User: The target is an HlyD family secretion protein from Pseudomonadota.

Target sequence: MDWRACSRSPFGPVDVAEVTRGPLAVTIRDEARTRVRDVYLVSAPVAGRLLRVGNRAGERVEAGAVVAVIQPASAVFLDDRSRGESQAAVRAAEAALALARAELEQAESQLAWARTEAQRAETLFASAVASQSALDRARLELRTAAAALDHARAGVSVRQANLEAARVRLVDPSAGSASTRTVSIRAPASGRVLRVLQESEAVVTQGAPLMEIGDPGDIEIVADLLSSDAARVSVGAPVIIDSWGGPPLRGRVRAIEPAGFLKVSALGVEEQRVNVIIDPDDPPAAWRAVGHAYRVEAGVTVWSADSVLRVPVGSLFRDGGRWAVFRVEGGRARLTPVGIGQSDGELTEVRSGLEAGQRVVVYPGQAVSDGGRVRPR

Starting minibinder: MSERLSELIGRLYDLIERAAAGEDPEEVRRELREVEREVRRLPAEEQHLLRNFIKQVEALLDR

Modelled complex:
């Protein structure tokens, strides 16, 4: 007898998987960067010799504190203006700044309260004690308080700029010779020094960047997505931030910037990309270890469902313009047309054609045919 | 940092001073719009650094 009966080629084993019902989520993953929401760039208001940069990265500074000193190239004069008028303008600007700082402190307190209330509402909702409506309300109040803080910070920035302008006009030309006259450069806002851009004494031009000041706890995340991927993202989409050096963190999409930009990939291909702005969605304590300008990975959820029928992607193939699988029934493959939905790259949603508990062939080869014998591995 | 960034900061300082003095606010608005167009040509990180300068000019013009 010919040993074709000893050959296993037509009846070789195949891999099978069970059709399961369970969760499925579609996530777009790409690189992102953390950044401080408001950065105050301290730069040279006049050309001259930078004599001193007094602060190091990480140090706290108060608004109005001297952070640098420049010896200008030319003298500044108080022309025909009265010193009384200039001094009054400085005093008025100082008072306005003090008021703006008090308003900022109030907004900071309100945000801290709203964060605590949102945490409590989330806990109660997870325990089925609070309604979805109550959780949504607490979350809205948190976002409102965050927006009010942004507004108050802008108000301080405005008043600090007004004060600096008024002080520039009150330069005393009799303070010394032109070679010893100095201009003090003051912090435009309270915060921490994020970066020192000019560390040593040097001749600088007007506009030369010196340092960056901000609140390192006020982080947002900017994800750089392909424009085709960004088209699938909605405002409010959940985001997982990881690869920052600690546990995964939660965020939410706040905005999708409308202007795309070109970027050259590592392979030299031009890609059209869009910035997606993500806010933290965890308590501030969870974000405390995250720094400014960290490189991270953002996973933006664009679709999810708690309970759908799922099959491995490798079980699906095209049959006459339709999607199909080989269902295993009685040791035989059965060609079964299916309607499919979303895929996470490993599993695909099955909308029609299968039921939970059925088995399908994974990666069917040419030897698998409708009605053909199969042996599960 | 780019030389273009430093030049734009210098122009923004000039606009801040003119806006604070109240001199010819419509001319300052026109020049601010020109600066804003040039800022959009910068890398996104540099645009972010200039945001507070631009807000400062706008606030002085609106007082």
């Amino acid at each position: 007898m010919d040993w074709r009966a000893c050959s296993r080629s037509p009846f070789g084993p195949v891999d099978v998987a069970e059709v399961t019902r369970g969760p499925l989520a579609v996530t777009i993953r790409d690189e992102a960067r953390t950044r401080v929401r408001d950065v105050y760039l301290v730069s040279a208001p006049v050309a001259g010799r930078l004599l001193r940069v007094g602060n190091r990265a990480g140090e706290r500074v108060e608004a109005g504190a001297v952070v640098a000193v420049i010896q200008p190239a030319s003298a500044v004069f108080l022309d025909d203006r009265s010193r009384g008028e200039s001094q009054a303008a400085v005093r008025a600007a100082e008072a306005a700044l003090a008021l703006a700082r008090a308003e900022l402190e109030q907004a900071e307190s309100q945000l801290a309260w709203a964060r605590t209330e949102a945490q409590r509402a989330e806990t109660l909702f997870a325990s089925a004690v609070a309604s979805q409506s109550a959780l949504d309300r607490a979350r809205l109040e948190l976002r409102t308080a965050a927006a009010a803080l942004d507004h108050a910070r802008a108000g301080v920035s405005v008043r600090q700029a007004n004060l600096e302008a008024a002080r520039v006009r009150l330069v005393d030309p009799s303070a010394g010779s032109a070679s010893t006259r100095t201009v003090s450069i003051r912090a435009p806002a309270s915060g921490r020094v994020l970066r020192v851009l000019q560390e040593s004494e040097a001749v600088v031009t007007q506009g030369a960047p010196l340092m960056e000041i901000g609140d390192p706890g006020d982080i947002e995340i900017v994800a750089d997505l392909l424009s085709s991927d960004a088209a699938r993202v909605s405002v409010g989409a959940p985001v997982i931030i990881d690869s920052w050096g600690g546990p995964p963190l939660r965020g939410r999409v706040r905005a999708i910037e409308p202007a795309g930009f070109l970027k050259v990939s590592a392979l030299g291909v031009e890609e059209q990309r869009v910035n997606v702005i993500i806010d933290p969605d965890d308590p501030p304590a969870a974000w405390r270890a995250v720094g400014h300008a960290y490189r991270v990975e953002a996973g933006v959820t664009v679709w999810s469902a708690d309970s759908v029928l799922r099959v491995p992607v490798g079980s699906l193939f095209r049959d006459g313009g339709r999607w199909a699988v080989f269902r295993v029934e009685g040791g035989r493959a059965r060609l079964t047309p299916v309607g499919i939905g979303q895929s996470d790259g490993e599993l695909t949603e099955v909308r029609s054609g299968l039921e939970a508990g059925q088995r399908v062939v994974v990666y069917p080869g040419q030897a698998v045919s409708d009605g053909g014998r199969v042996r599960p591995r | 940092m780019s030389e273009r960034l430093s030049e734009l900061i210098g122009r923004l300082y000039d606009l801040i001073e003119r806006a604070a003095a109240g001199e010819d606010p419509e001319e300052v608005r026109r020049e601010l719009r020109e600066v804003e167009r040039e800022v959009r040509r910068l890398p996104a990180e540099e645009q972010h650094l200039l945001r507070n300068f631009i807000k400062q000019v706008e606030a002085l013009l609106d007082r």

Expert: All structures and changes in binding described here are predicted, not measured.

User: Are valine in place of the binder's Ile9, histidine in place of Tyr13 and leucine in place of Ala20 harmful or helpful to the complex?

Expert: Helpful, by prediction, and this variant becomes the reference. The starting binder has no reliable placement. Now Val9 rests on target Gly207 and Leu20 on target Arg169, while His13 hydrogen-bonds to target Ser43 and lies against Ala44, Pro45 and Gln206. No single swap can take the credit.

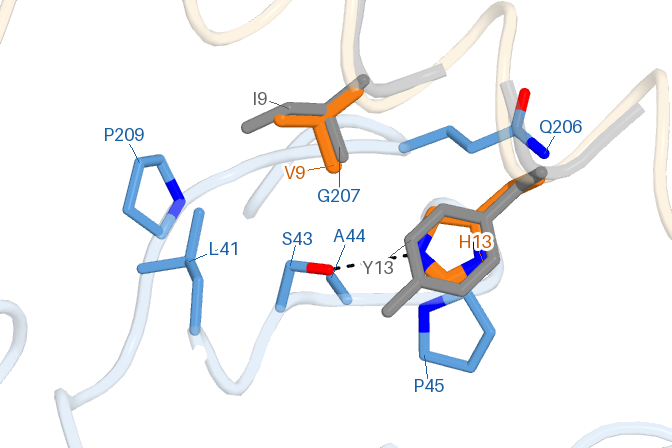
Histidine in place of Tyr13 and valine in place of Ile9 near target Ser43 and Gly207, with old side chains gray, new ones orange and target residues blue. Dashes in these pictures mark polar contacts in a single prediction; the discussion ignores those that don't recur across predictions.

User: True or false: arginine in place of Asp14 makes a weaker binder.

Expert: False, predicted binding strengthens, and Arg14 joins the reference. Both side chains hydrogen-bond to target Gln206, but binder Glu17 now does too. Removing a nearby negative charge may help position that glutamate.

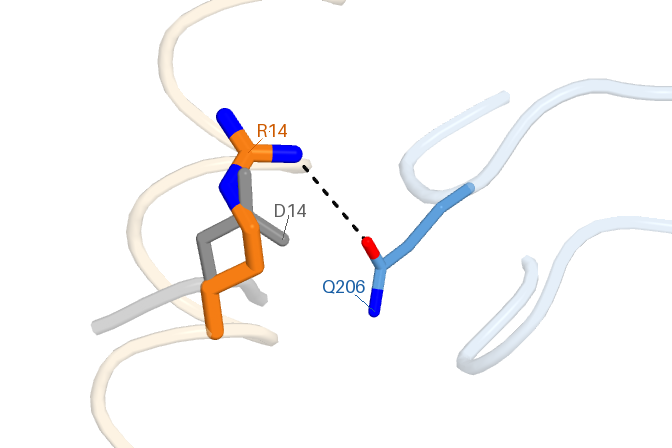
Arginine in place of Asp14, beside target Gln206.

User: With aspartate in place of His13, alanine in place of Glu17 and glycine in place of His48, does the variant retain less affinity than the reference?

Expert: Yes, far less is predicted, and its placement becomes uncertain. In the reference, His13 bonds to target Ser43, Glu17 to target Arg169 and Gln206, and His48 to the target backbone at Val36 and Arg37. Losing these polar anchors together probably costs too much.

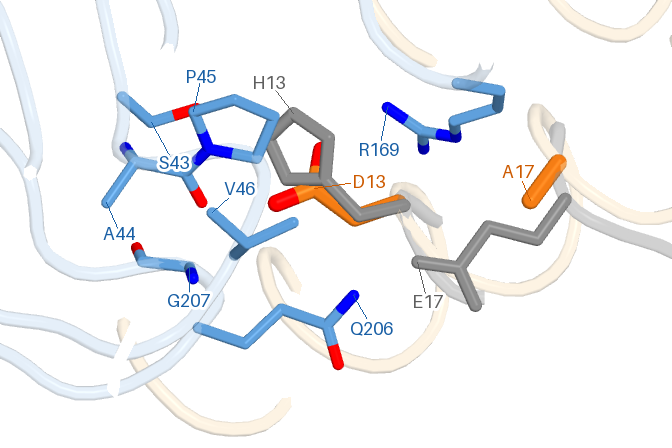
Aspartate in place of His13 and alanine in place of Glu17, overlaid on the reference pose near target Ser43, Arg169 and Gln206.

User: Rate phenylalanine in place of Ala44 as a modification to binding.

Expert: Harmful, most likely, as modelled. Ala44 only grazes target Arg35 and Asn275, whereas the ring presses against target Arg33, Arg35 and Val222. The binder shifts, gaining a salt bridge from Arg51 to target Glu220 but losing contacts from His13 to target Ala44 and Glu17 to target Arg169. Accommodating the ring here may cost more than it returns.

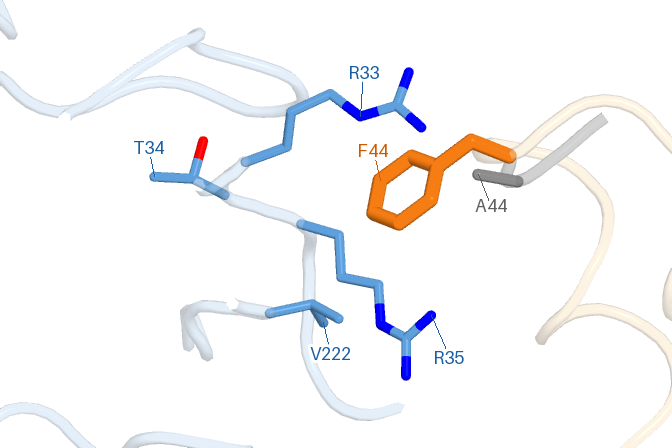
Phenylalanine in place of Ala44 near target Arg33, Arg35 and Val222, with the old binder overlaid on the new pose.

User: Do tyrosine in place of His13, tyrosine in place of Arg14 and valine in place of Gln56 improve binding?

Expert: No, predicted binding is much worse. Tyr13 keeps the histidine's partners, but binder positions 14 and 17 stop hydrogen-bonding to target Gln206, and the shorter Val56 hardly reaches target Ala161. Those losses may matter more than the swap at 13.

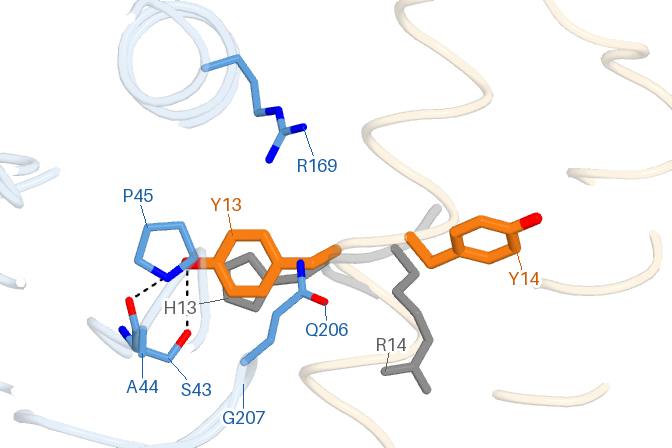
Tyrosines in place of His13 and Arg14, near target Ser43, Pro45 and Gln206.

User: Should tyrosine in place of Asn52 be considered a gain-of-binding variant?

Expert: No, it is computed to lose binding heavily. Asn52 hydrogen-bonds to the backbone of target Val39 and nestles against Tyr40. With tyrosine, no dependable complex emerges, suggesting that the ring cannot fit where the small amide does.

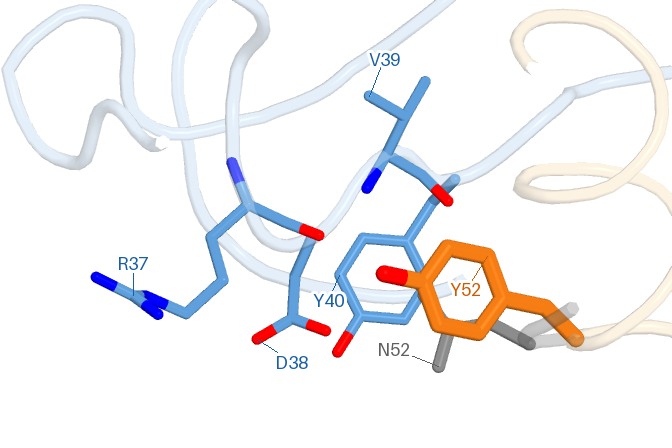
Tyrosine in place of Asn52, overlaid on the reference pose near target Val39 and Tyr40.

User: Is alanine in place of Leu20 harmful or helpful?

Expert: Very harmful, by prediction. Leu20 sits against target Ala89 and Ala166, while alanine merely brushes target Asn162 and Ala165. Binder Glu17 also loses target Arg169 and Gln206, so leucine's hydrophobic bulk probably helps seat the binder's first helix.

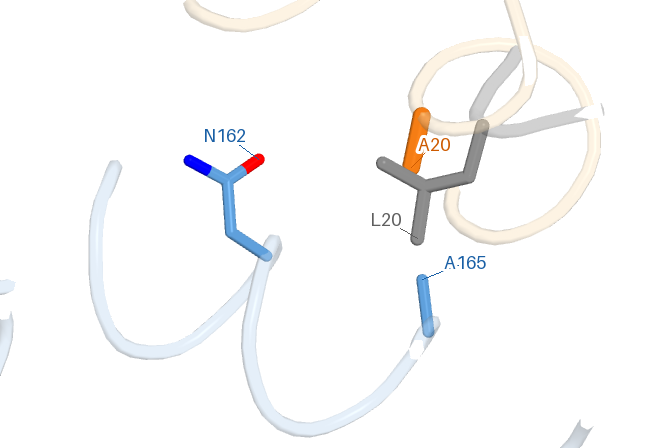
Alanine in place of Leu20 near target Asn162 and Ala165, with the old binder overlaid on the new pose.

User: True or false: methionine in place of His13 weakens binding.

Expert: True, it is predicted to be far weaker. Methionine touches target Ser43 and Pro45 but lacks histidine's hydrogen bond to Ser43. The binder's third helix gains some contacts, yet His48 and Asn52 lose their packing with target Arg37 and Tyr40. Hydrophobic contact seems a poor substitute for the polar ring.

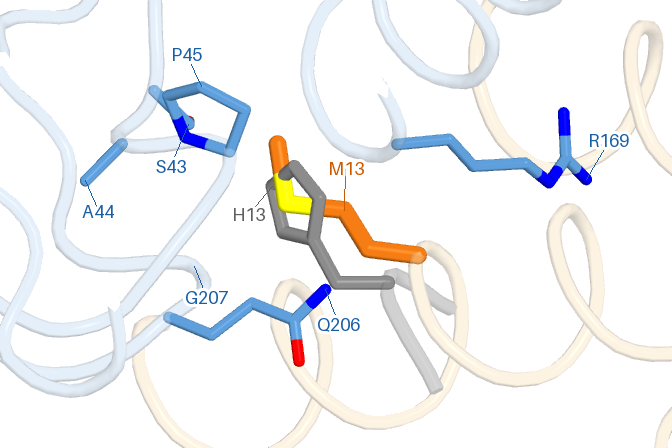
Methionine in place of His13, near target Ser43 and Pro45.

User: With phenylalanine in place of Leu20, does the variant retain less affinity than the reference?

Expert: Yes, far less is expected, and the binder finds no clear position. Given the alanine result, the space by target Ala89 and Ala166 appears to suit a medium-sized hydrophobic side chain.

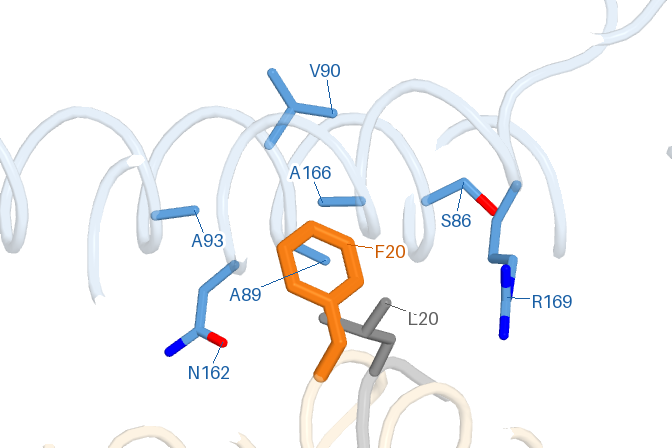
Phenylalanine in place of Leu20, overlaid on the reference pose near target Ala89, Ala166 and Arg169.

User: Rate aspartate in place of Glu45, alanine in place of Leu50 and threonine in place of Ala59.

Expert: Very harmful, most likely, with no convincing complex predicted. In the reference, Glu45 forms a salt bridge with target Arg33, Leu50 skims target Leu41, and Ala59 skims target Val158, Arg159 and Asn162. A shorter acid, lost hydrophobic bulk or crowding at 59 could each be responsible.

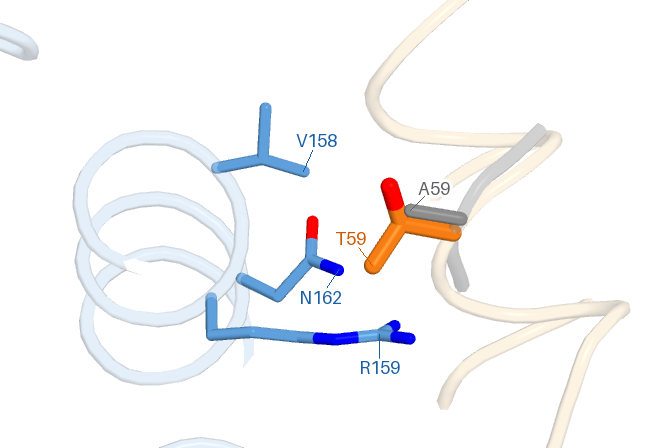
Threonine in place of Ala59, overlaid on the reference pose near target Val158, Arg159 and Asn162.

User: Do tyrosine in place of Ile16, arginine in place of Leu49 and glutamine in place of Phe53 improve binding?

Expert: No, modelled binding is far worse and the placement unreliable. Leu49 normally lies against target Val39 and Glu212. Ile16 and Phe53 scarcely meet the target, so replacing them may instead disturb the binder's own packing.

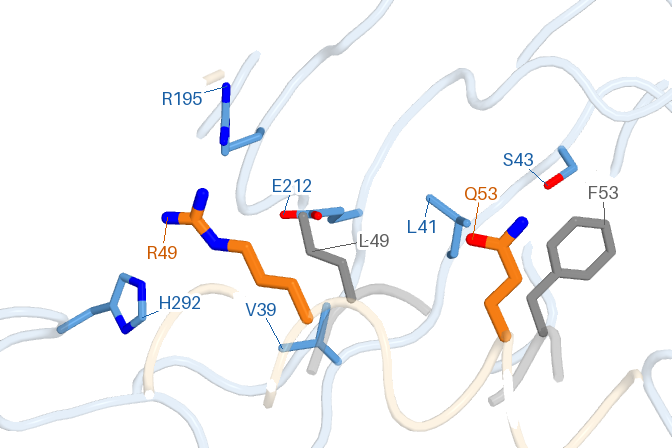
Arginine in place of Leu49 and glutamine in place of Phe53, near target Val39, Ser43 and Glu212.

User: Do glutamine in place of Ile16, tyrosine in place of His48 and lysine in place of Leu49 make a gain-of-binding variant?

Expert: No, it loses predicted binding. Lys49 keeps leucine's contacts and adds a salt bridge to target Glu212, but approaches the positive target Arg195. Tyr48 keeps the backbone bond to target Val36 and drops the one to Arg37, while position 16 stays marginal. Binder Glu17 also releases target Gln206. Repulsion and lost hydrogen bonds may outweigh the new bridge.

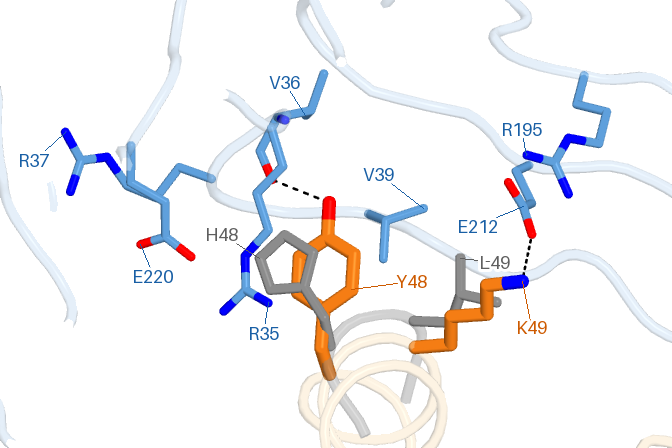
Tyrosine in place of His48 and lysine in place of Leu49, near target Val36, Arg195 and Glu212.

User: Are leucine in place of Asn52, phenylalanine in place of Leu60 and lysine in place of Arg63 harmful or helpful?

Expert: Very harmful in the prediction, and the binder docks differently. Position 52 leaves target Val39 and Tyr40 for Val313 and Gly345, position 60 leaves target Asn162 for Tyr363, and position 63 loses its faint contact. Leucine's side chain cannot hydrogen-bond as asparagine's does, which may contribute.

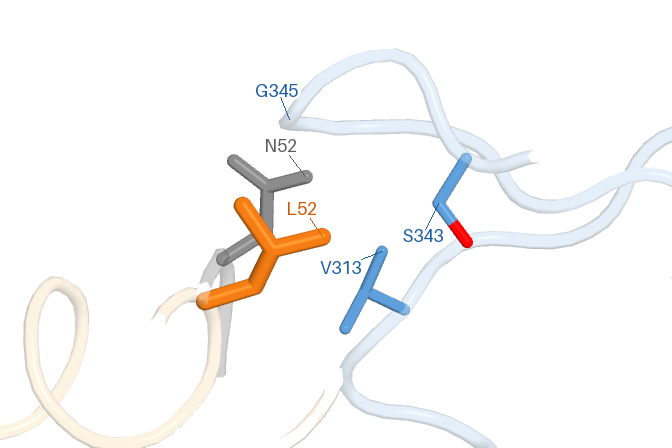
Leucine in place of Asn52 near target Val313 and Gly345, with the old binder overlaid on the new pose.

User: True or false: phenylalanine in place of Leu32, phenylalanine in place of Ala44 and aspartate in place of Arg63 weaken binding.

Expert: False, predicted binding is far stronger, and this becomes the reference. Where alanine made only glancing contact, Phe44 settles among target Arg35, Val222, Glu257, Asn275 and Ile277. Binder Gln56 gains target Asn162, although Glu17 loses its salt bridge to target Arg169. Since Phe44 alone is unfavorable, one or both companion swaps apparently matter. Neither steadily touches the target, so the contacts do not explain how.

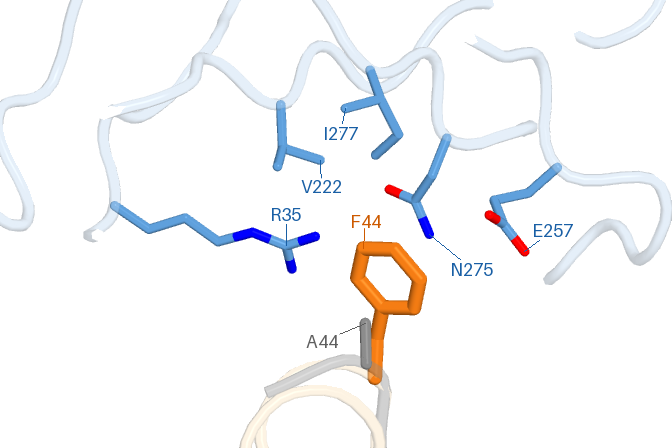
Phenylalanine in place of Ala44, among target Arg35, Val222, Glu257, Asn275 and Ile277.

User: With asparagine in place of Gly10, glycine in place of His48 and tyrosine in place of Asn52, does the variant retain less affinity?

Expert: Yes, far less by prediction, with no trustworthy placement. Gly10 lies close to target Gln206 and Gly207, where a side chain might crowd. The other swaps remove side chains that bond to the target backbone, and Tyr52 is already damaging alone in the previous reference.

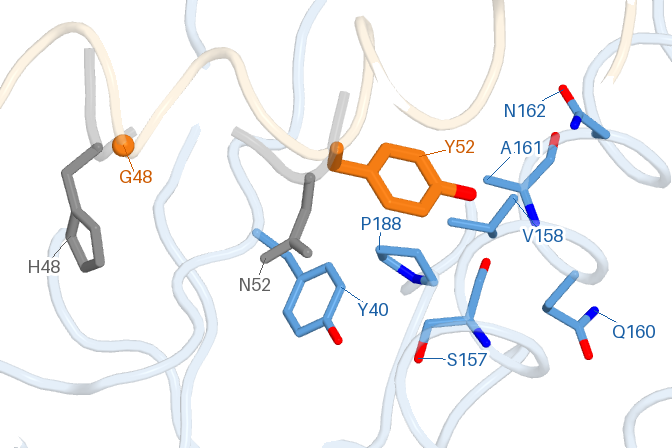
Tyrosine in place of Asn52 and glycine in place of His48, overlaid on the reference pose with target Tyr40, Val158 and Ala161.

User: Rate phenylalanine in place of Gln56.

Expert: Harmful, most likely, as computed. Gln56 lies against target Val158, Ala161 and Asn162, hydrogen-bonding to the last. The ring contacts target Ser157 and Ala161 without that bonding, while Leu20 and Leu60 lose target Ala166 and Asn162 respectively. An amide seems the better partner here.

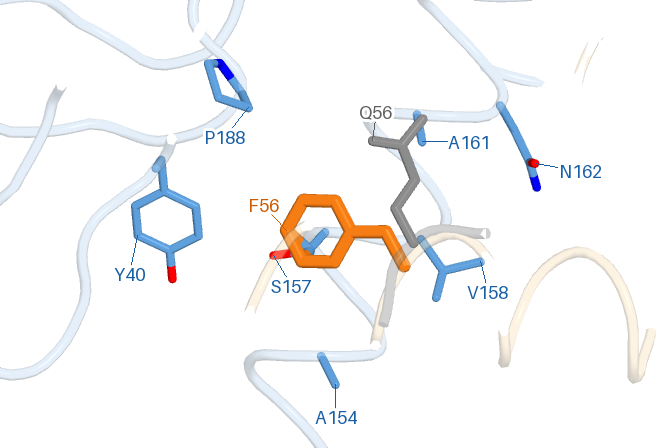
Phenylalanine in place of Gln56, near target Ser157, Ala161 and Asn162.

User: Which design is best overall, and what does this target want?

Expert: The best carries Val9, His13, Arg14, Leu20, Phe32, Phe44 and Asp63, and is predicted to bind far better than the start.

Its sequence: MSERLSELVGRLHRLIERALAGEDPEEVRREFREVEREVRRLPFEEQHLLRNFIKQVEALLDD

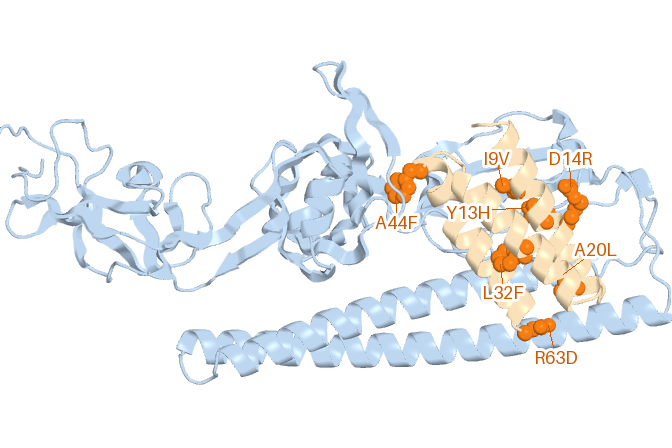
The whole final complex, with the target pale blue, the binder pale orange and side chains that differ from the start as orange spheres.

On the binder's first helix, the predictions favor a hydrogen-bonding ring, His13, facing target Ser43, and polar Arg14 and Glu17 facing target Gln206. Position 20 suits a medium hydrophobe, leucine, against target Ala165, Ala166 and Arg169.

On the third helix, they favor His48, Arg51 and Asn52 bonding to the target backbone at Val36, Arg37 and Val39, with hydrophobic Leu49 against target Val39 and the Gln56 amide at target Asn162. Aromatic Phe44 reaches target Val222 and Ile277, but is favored only in the variant that also carries Phe32 and Asp63.

They disfavor methionine at 13, alanine or phenylalanine at 20, tyrosine at 52 and phenylalanine at 56. Less certainly, because the swaps come in groups, they also disfavor replacing His48 or putting a positive charge at 49.